Engineer: How does an antibody grip a site where acidic side chains and exposed loop backbone lie beside hydrophobic helix surface? The target is a VbhA family antitoxin from Microbacterium invictum.

Target sequence: MALVNWSGRRGVVVTITEQRAKQVEAAIHSAEIEGLTVTSATRADADSYVAGTIDSAELLDRVRSRYGLT

Starting Fv, numbered sequentially along each chain: VH: QVQLKESGPGLVAPSQSLSITCTVSGFSLTSVAVNWVRQPPEKGLEWLGMISVRGITLYNSALKSRLSITKDNSKSQVFLKMNSLQTDDTARYYCAMLRRLEGLAYWGQGTLVTVSA VL: NIMMTQSPSSLAVSAGEKVTMSCKSSQSLSNVYTGKKYLAWYQQKPGQSPKLLIYWGSNRASGVPDRFTGSGSGTDFTLTINSVQTEDLAVYYCHQLYDLNTFGGGTKLEIK

A model of the two together, with the target as the first chain:
Amino acid sequence: MALVNWSGRRGVVVTITEQRAKQVEAAIHSAEIEGLTVTSATRADADSYVAGTIDSAELLDRVRSRYGLT
Amino acid sequence: QVQLKESGPGLVAPSQSLSITCTVSGFSLTSVAVNWVRQPPEKGLEWLGMISVRGITLYNSALKSRLSITKDNSKSQVFLKMNSLQTDDTARYYCAMLRRLEGLAYWGQGTLVTVSA
Amino acid sequence: NIMMTQSPSSLAVSAGEKVTMSCKSSQSLSNVYTGKKYLAWYQQKPGQSPKLLIYWGSNRASGVPDRFTGSGSGTDFTLTINSVQTEDLAVYYCHQLYDLNTFGGGTKLEIK
């Protein structure tokens, strides 16, 4: 969660959870364009990323390993 | 006009390997994913596996050890290989095209493969 | 793995009647990140390849008559044919694309 306190100006506050959820949504759309199903195991990894349990590097490692990517 | 056509051996002996070619026209294999589905006589549809636009493969978990899907984009061909055939692998084998996970919009006629001693 | 159960296994109706058939999945087919329902319906007439009718739960594929309607969400999905025509004699399959792919066992529709 990113918190911003502005004296005299209002900004948009986007939590890290919200930012990560948007990133996952974009990644799923990209996979769908390829015709690729997002497996339950991959979804669980994405949920962990959104919740903050793993970072983006760990998520990518798991996804690459699962789909046989280098 | 989009067309998919399967070409296979017809008759195969038990324990041998099956090779089927799907030839795709009307779309580039760099823009569409291809799935393999089979249907035993008088039975339902069974998904076998797929190859994505970028060449990523996924397989039916029960059959994964016997399956290999590859493609040649320049020839517009997708290949299914299945090892260690048994008589219950007798089925009509289809290739079908998938875009954006909208379901399988285009299907070939299917090719009958009979596994008989 | 996601199991798909269709019911009834078969039914017979008169032309002009309304038909509904059910498809149930062992887990939700909705993606919280995209809002899509990864469920498709197919029609297979005798001696023919399957034909896509409905995708993403309720979207009618190109050229599919208005009498075919997909509905439902989560684990419960329905295909409805509002006024059955004689040419609708077929087996109907549901198909999940949420985790790998699974087809239902099919519902056979006969016209009396």

Analyst: It has to replace the water around those polar groups with hydrogen bonds while covering the nonpolar patches. All structures and binding changes here are computed, not measured.

Engineer: Heavy-chain Leu58, in CDR-H2, rests against target Leu36 and Tyr67. Does L58Q gain or lose affinity?

Analyst: It gains predicted affinity and becomes the parent. Gln58 leaves Tyr67, keeps Leu36 and hydrogen-bonds to the backbone and side chain of target Thr37. Those bonds probably outweigh the lost packing.

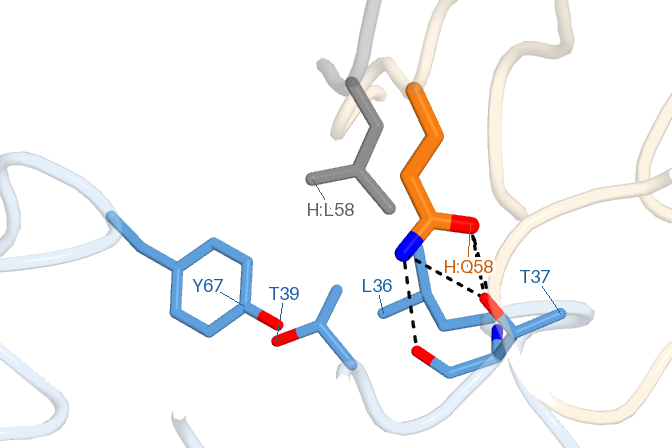
Heavy-chain L58Q, with the old side chain gray, the new one orange, and target Leu36, Thr37, Thr39 and Tyr67 blue. The close-ups each come from a single predicted structure, whose polar contacts are dashed; the discussion ignores those that don't recur across predictions.

Engineer: Light-chain Val32, in CDR-L1, has no lasting target contact. Would you estimate that V32K strengthens, weakens or preserves binding?

Analyst: Preserves it, by this estimate, so the parent stays. Lys32 forms a salt bridge with target Asp47, but the cost of desolvating both charges may cancel the benefit.

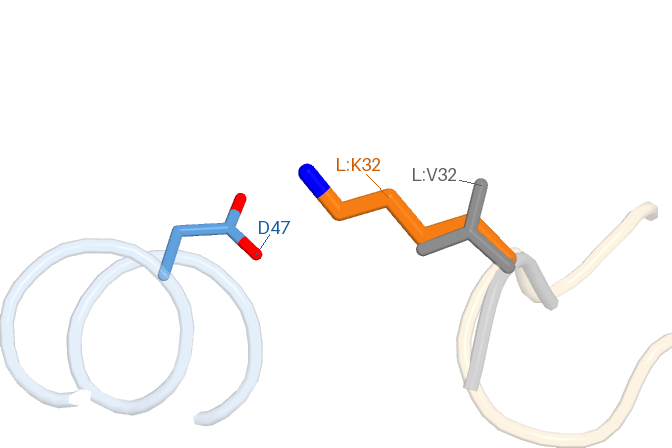
Light-chain V32K with target Asp47.

Engineer: Take heavy-chain Q58Y/L101T with light-chain Y33V/L97Y. Heavy-chain Gln58 bonds to target Thr37, and Leu101 covers target Glu32 and Gly35 through Thr37. Light-chain Leu97 grazes Thr37, while Tyr33 lies against target Ala21, Val24, Glu25, Ile28 and Val50 and bonds to Asp47. Is this design a stronger binder?

Analyst: No, it is predicted to be far weaker, with no reliable placement. Valine probably cannot fill the tyrosine's place between the helices, though any of the substitutions could contribute.

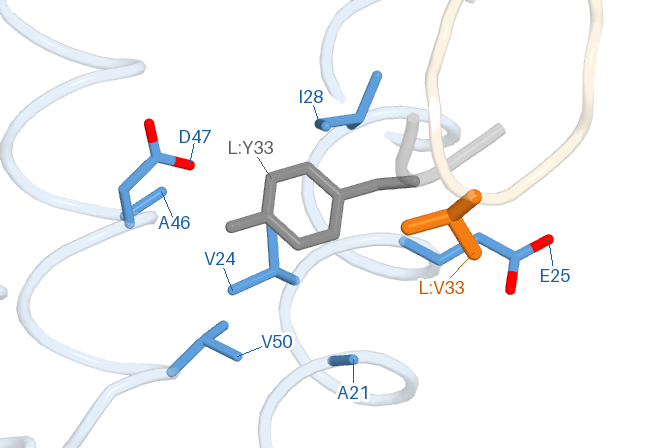
Light-chain Y33V overlaid on the parent's pose, with target residues including Val24, Ile28, Asp47 and Val50.

Engineer: Heavy-chain Ser52 hydrogen-bonds to target Glu34 and touches Leu36. Explain whether S52H gains or loses affinity.

Analyst: It loses a great deal of predicted affinity, and its pose is uncertain. A ring probably cannot fit where the small hydroxyl meets the carboxylate.

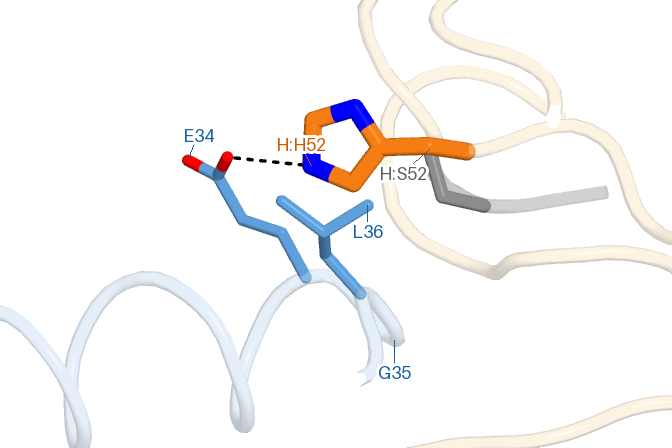
Heavy-chain S52H with target Glu34, Gly35 and Leu36.

Engineer: Light-chain Asp99, in CDR-L3, touches target Thr39 and bonds to the backbone of Ser40. What is your estimate for D99G?

Analyst: It weakens predicted binding sharply, leaving no dependable pose. Glycine removes the side-chain acceptor and may also loosen the loop.

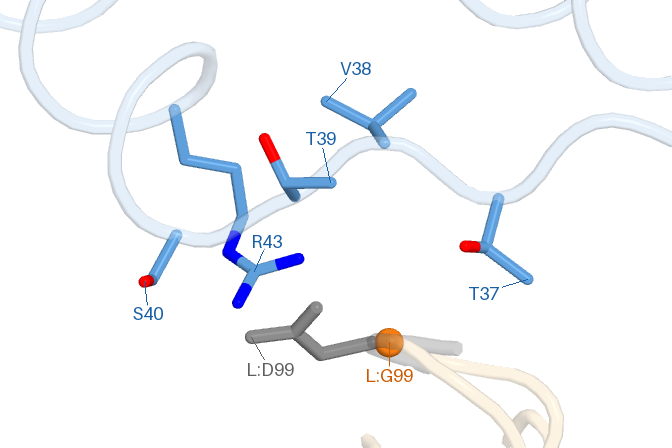
Light-chain D99G overlaid on the parent's pose, with target Thr37 through Ser40 and Arg43.

Engineer: Does light-chain D99S, at that same contact, make a stronger binder?

Analyst: No, a far weaker one is expected, again without a clear pose. A hydroxyl seems insufficient, suggesting that aspartate's charge or reach matters.

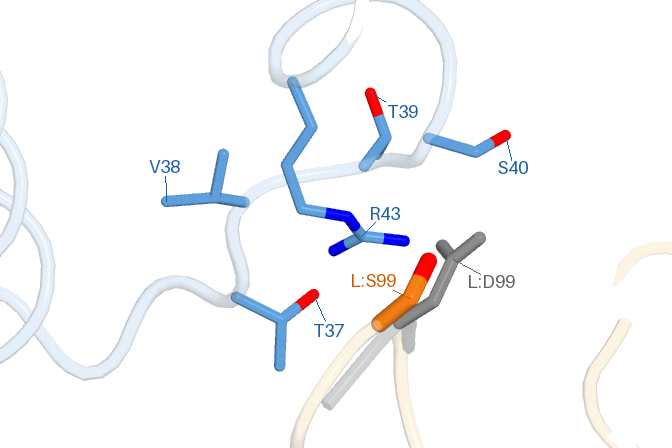
Light-chain D99S overlaid on the parent's pose, with target Thr37 through Ser40 and Arg43.

Engineer: Consider heavy-chain S52V/L98D with light-chain N31D/Y33L. Heavy-chain Ser52 bonds to target Glu34, and Leu98 brushes target Gly35. Light-chain Asn31 skims target Ile28 and Arg43, while Tyr33 sits against the helices. Is affinity gained or lost?

Analyst: Much is lost in the prediction, and no trustworthy pose emerges. Removing two bonding hydroxyls and adding negative charge near an acidic site are plausible causes that cannot be separated here.

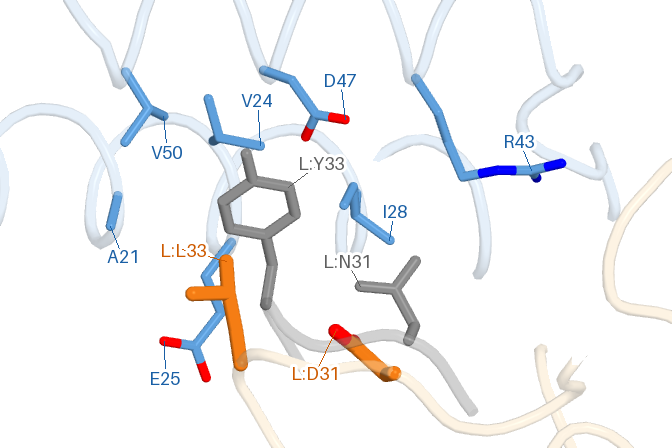
Light-chain N31D/Y33L overlaid on the parent's pose, with target residues including Ile28, Arg43 and Asp47.

Engineer: Take heavy-chain V53I/R54S with light-chain V32K/Y98I. Heavy-chain Val53 and Arg54 hold target Glu34 through backbone bonds, and Arg54 adds a salt bridge. Light-chain Val32 has no steady partner, while Tyr98 touches and bonds to target Arg43. What is your estimate?

Analyst: Binding strengthens, by this estimate, and this design becomes the parent. Heavy-chain Ile53 adds a backbone bond to Glu34, and Ser54 replaces the salt bridge with a hydrogen bond. Light-chain Lys32 pairs with target Asp47, while Ile98 keeps the packing and backbone bond to Arg43 but loses the side-chain bond. A better fit around Glu34 may help, but no substitution can take sole credit.

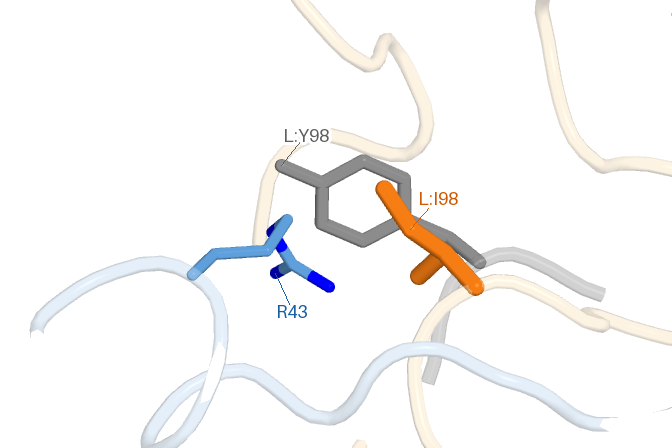
Light-chain Y98I with target Arg43.

Engineer: Heavy-chain Ile53 holds target Glu34, Ile56 touches target Leu36 and Leu69, and Gln58 bonds to target Thr37. Light-chain Lys36 pairs with target Glu32. Is heavy-chain I53K/I56V/Q58V with light-chain K36E a stronger binder?

Analyst: No, it is computed to be much weaker and cannot be placed reliably. Facing Glu32 with another carboxylate is a likely contributor, as is losing the glutamine's bonds.

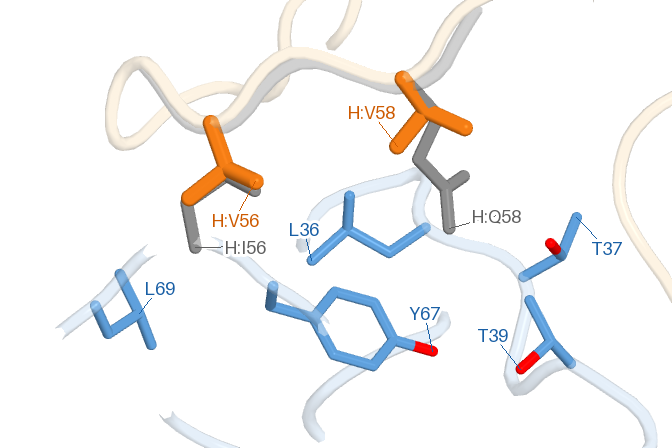
Heavy-chain I56V/Q58V overlaid on the parent's pose, with target residues including Leu36, Thr37 and Leu69.

Engineer: Heavy-chain Ala105, in CDR-H3, makes no persistent contact. Does A105Q gain or lose affinity?

Analyst: Neither; predicted affinity is conserved, and the parent stays. Glutamine finds no partner either, which probably explains it.

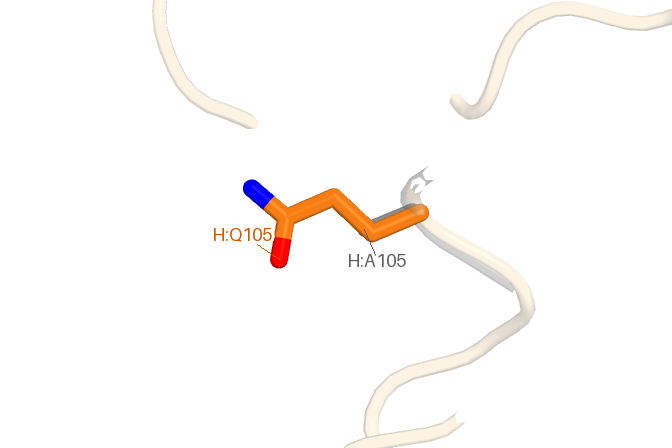
Heavy-chain A105Q, with no target residue near enough to draw.

Engineer: Light-chain Lys32 pairs with target Asp47. Does K32Y strengthen, weaken or preserve binding?

Analyst: Weakens, by this estimate. Tyrosine loses the salt bridge and makes no lasting contact. Since valine and lysine score alike in the earlier parent, either the bridge matters more now or tyrosine carries its own cost.

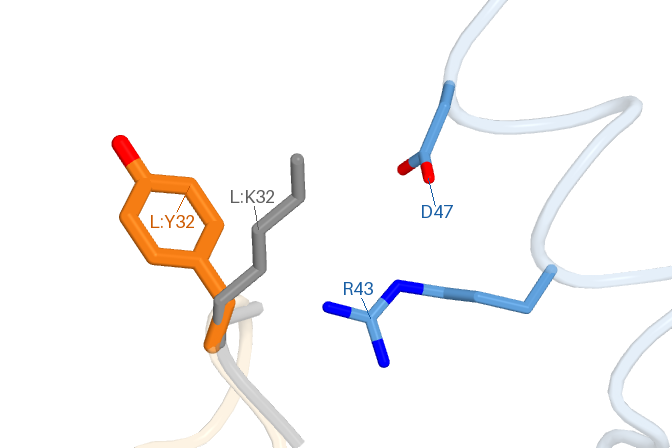
Light-chain K32Y with target Arg43 and Asp47.

Engineer: Heavy-chain Ser52 and Ile53 hold target Glu34, heavy-chain Leu101 covers the adjoining loop, and light-chain Ile98 meets target Arg43. Is heavy-chain S52D/I53L/L101G with light-chain I98G stronger?

Analyst: No, far weaker by prediction, with its pose unresolved. Aspartate may repel Glu34, and the glycines remove packing surface.

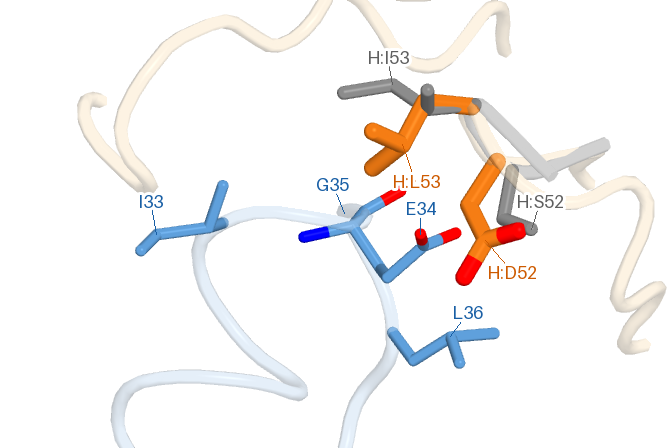
Heavy-chain S52D/I53L overlaid on the parent's pose, with target Ile33 through Leu36.

Engineer: Heavy-chain Ser52 and Ser54 bond to target Glu34, heavy-chain Gln58 to target Thr37, and light-chain Lys32 to target Asp47. Does heavy-chain S52A/S54R/Q58L with light-chain K32F gain or lose affinity?

Analyst: It loses heavily in the prediction, without a credible pose. Arg54 and Leu58 are tolerated in the starting heavy chain, so suspicion falls on S52A and K32F, though neither is isolated.

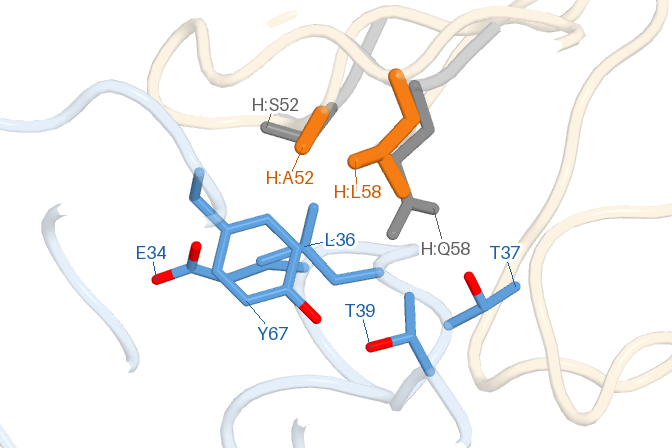
Heavy-chain S52A/Q58L with target Glu34, Leu36, Thr37, Thr39 and Tyr67.

Engineer: Heavy-chain Met50 and Leu98 both touch target Gly35, and Met50 also reaches Leu36. Heavy-chain Ile53 holds target Glu34, and light-chain Ile98 meets target Arg43. What is your estimate for heavy-chain M50S/I53H/L98T with light-chain I98W?

Analyst: Modelled binding weakens greatly. Heavy-chain Ser50 and Thr98 lose contact, and His53 keeps only part of the bonding to Glu34. Light-chain Trp98 touches Arg43 without the backbone bond, and Tyr33 slips off target Val24, Ile28 and Val50. Despite some new contacts elsewhere, the combination seems to unsettle both chains.

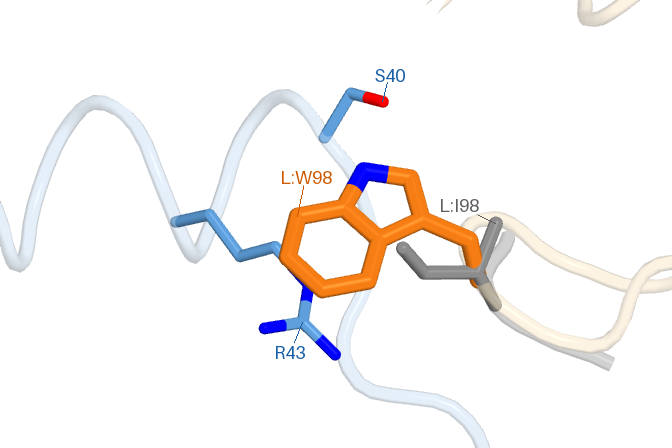
Light-chain I98W with target Ser40 and Arg43.

Engineer: Heavy-chain Thr57 has no steady partner, while Gln58 and Leu98 meet target Thr37 and Gly35. Light-chain Ile98 lies against target Arg43. Is heavy-chain T57K/Q58L/L98R with light-chain I98E stronger?

Analyst: No, it is predicted to be far weaker. Light-chain Glu98 gains a salt bridge to Arg43, but heavy-chain Leu58 trades the Thr37 bonds for target Tyr67, Arg98 only grazes target Leu36, and Lys57 finds nothing. Packing on Gly35 also thins overall, and the bridge apparently cannot compensate.

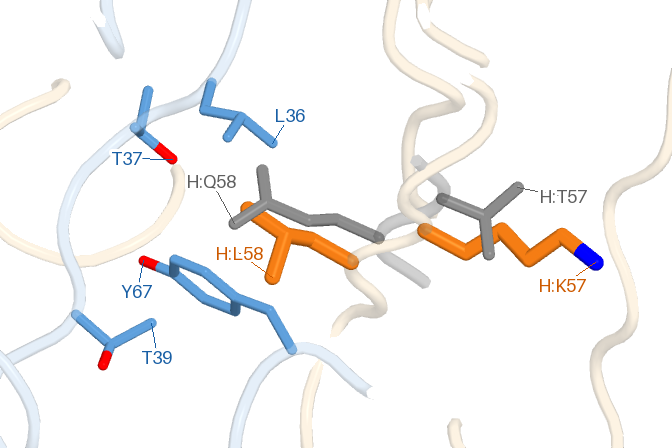
Heavy-chain T57K/Q58L with target Leu36, Thr37, Thr39 and Tyr67.

Engineer: Heavy-chain Glu102, in CDR-H3, has no stable contact. Does E102R gain or lose affinity?

Analyst: Neither; computed affinity is conserved, and the parent stays. Arg102 is also unpaired, and heavy-chain Arg100 loses its packing against target Ile33. Positive charge without a partner seems to add little.

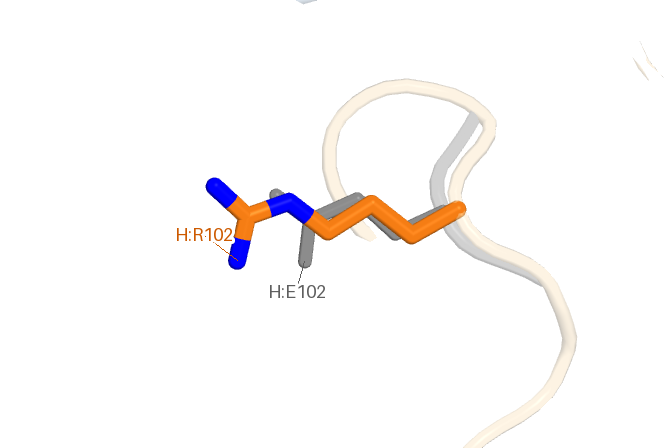
Heavy-chain E102R, with no target residue near enough to draw.

Engineer: Which design is best overall?

Analyst: The one carrying heavy-chain V53I/R54S/L58Q and light-chain V32K/Y98I. It is predicted to bind far better than the start, with moderate confidence in its interface.

Its sequence: VH: QVQLKESGPGLVAPSQSLSITCTVSGFSLTSVAVNWVRQPPEKGLEWLGMISISGITQYNSALKSRLSITKDNSKSQVFLKMNSLQTDDTARYYCAMLRRLEGLAYWGQGTLVTVSA VL: NIMMTQSPSSLAVSAGEKVTMSCKSSQSLSNKYTGKKYLAWYQQKPGQSPKLLIYWGSNRASGVPDRFTGSGSGTDFTLTINSVQTEDLAVYYCHQLIDLNTFGGGTKLEIK

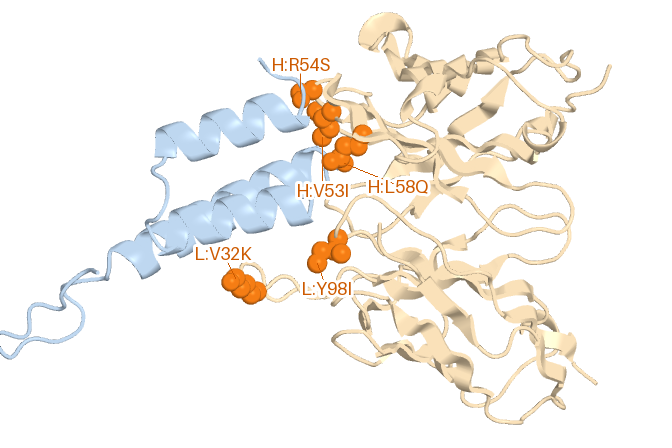
The final complex, with the target pale blue, the binder pale orange and the substituted side chains as orange spheres.

Engineer: What does this target want from a binder?

Analyst: The predictions favor hydrogen bonds around target Glu34, supplied by a small heavy-chain Ser52, the neighboring backbone and Ser54. They favor heavy-chain Gln58 for target Thr37, and nonpolar heavy-chain Met50, Ile56, Leu98 and Leu101 over target Gly35 and Leu36.

On the light chain, they favor aromatic Tyr33 against the helices, Lys36 and Tyr38 at target Glu32, Asp99 at target Ser40, Ile98 against target Arg43 and, less firmly, Lys32 at target Asp47. Single substitutions best support heavy-chain Ser52 and Gln58 and light-chain Asp99; most other preferences rest on contacts and combined changes. The predictions argue against bulk at heavy-chain Ser52, trimming light-chain Asp99 or the packing side chains, and placing acids opposite the target's glutamates.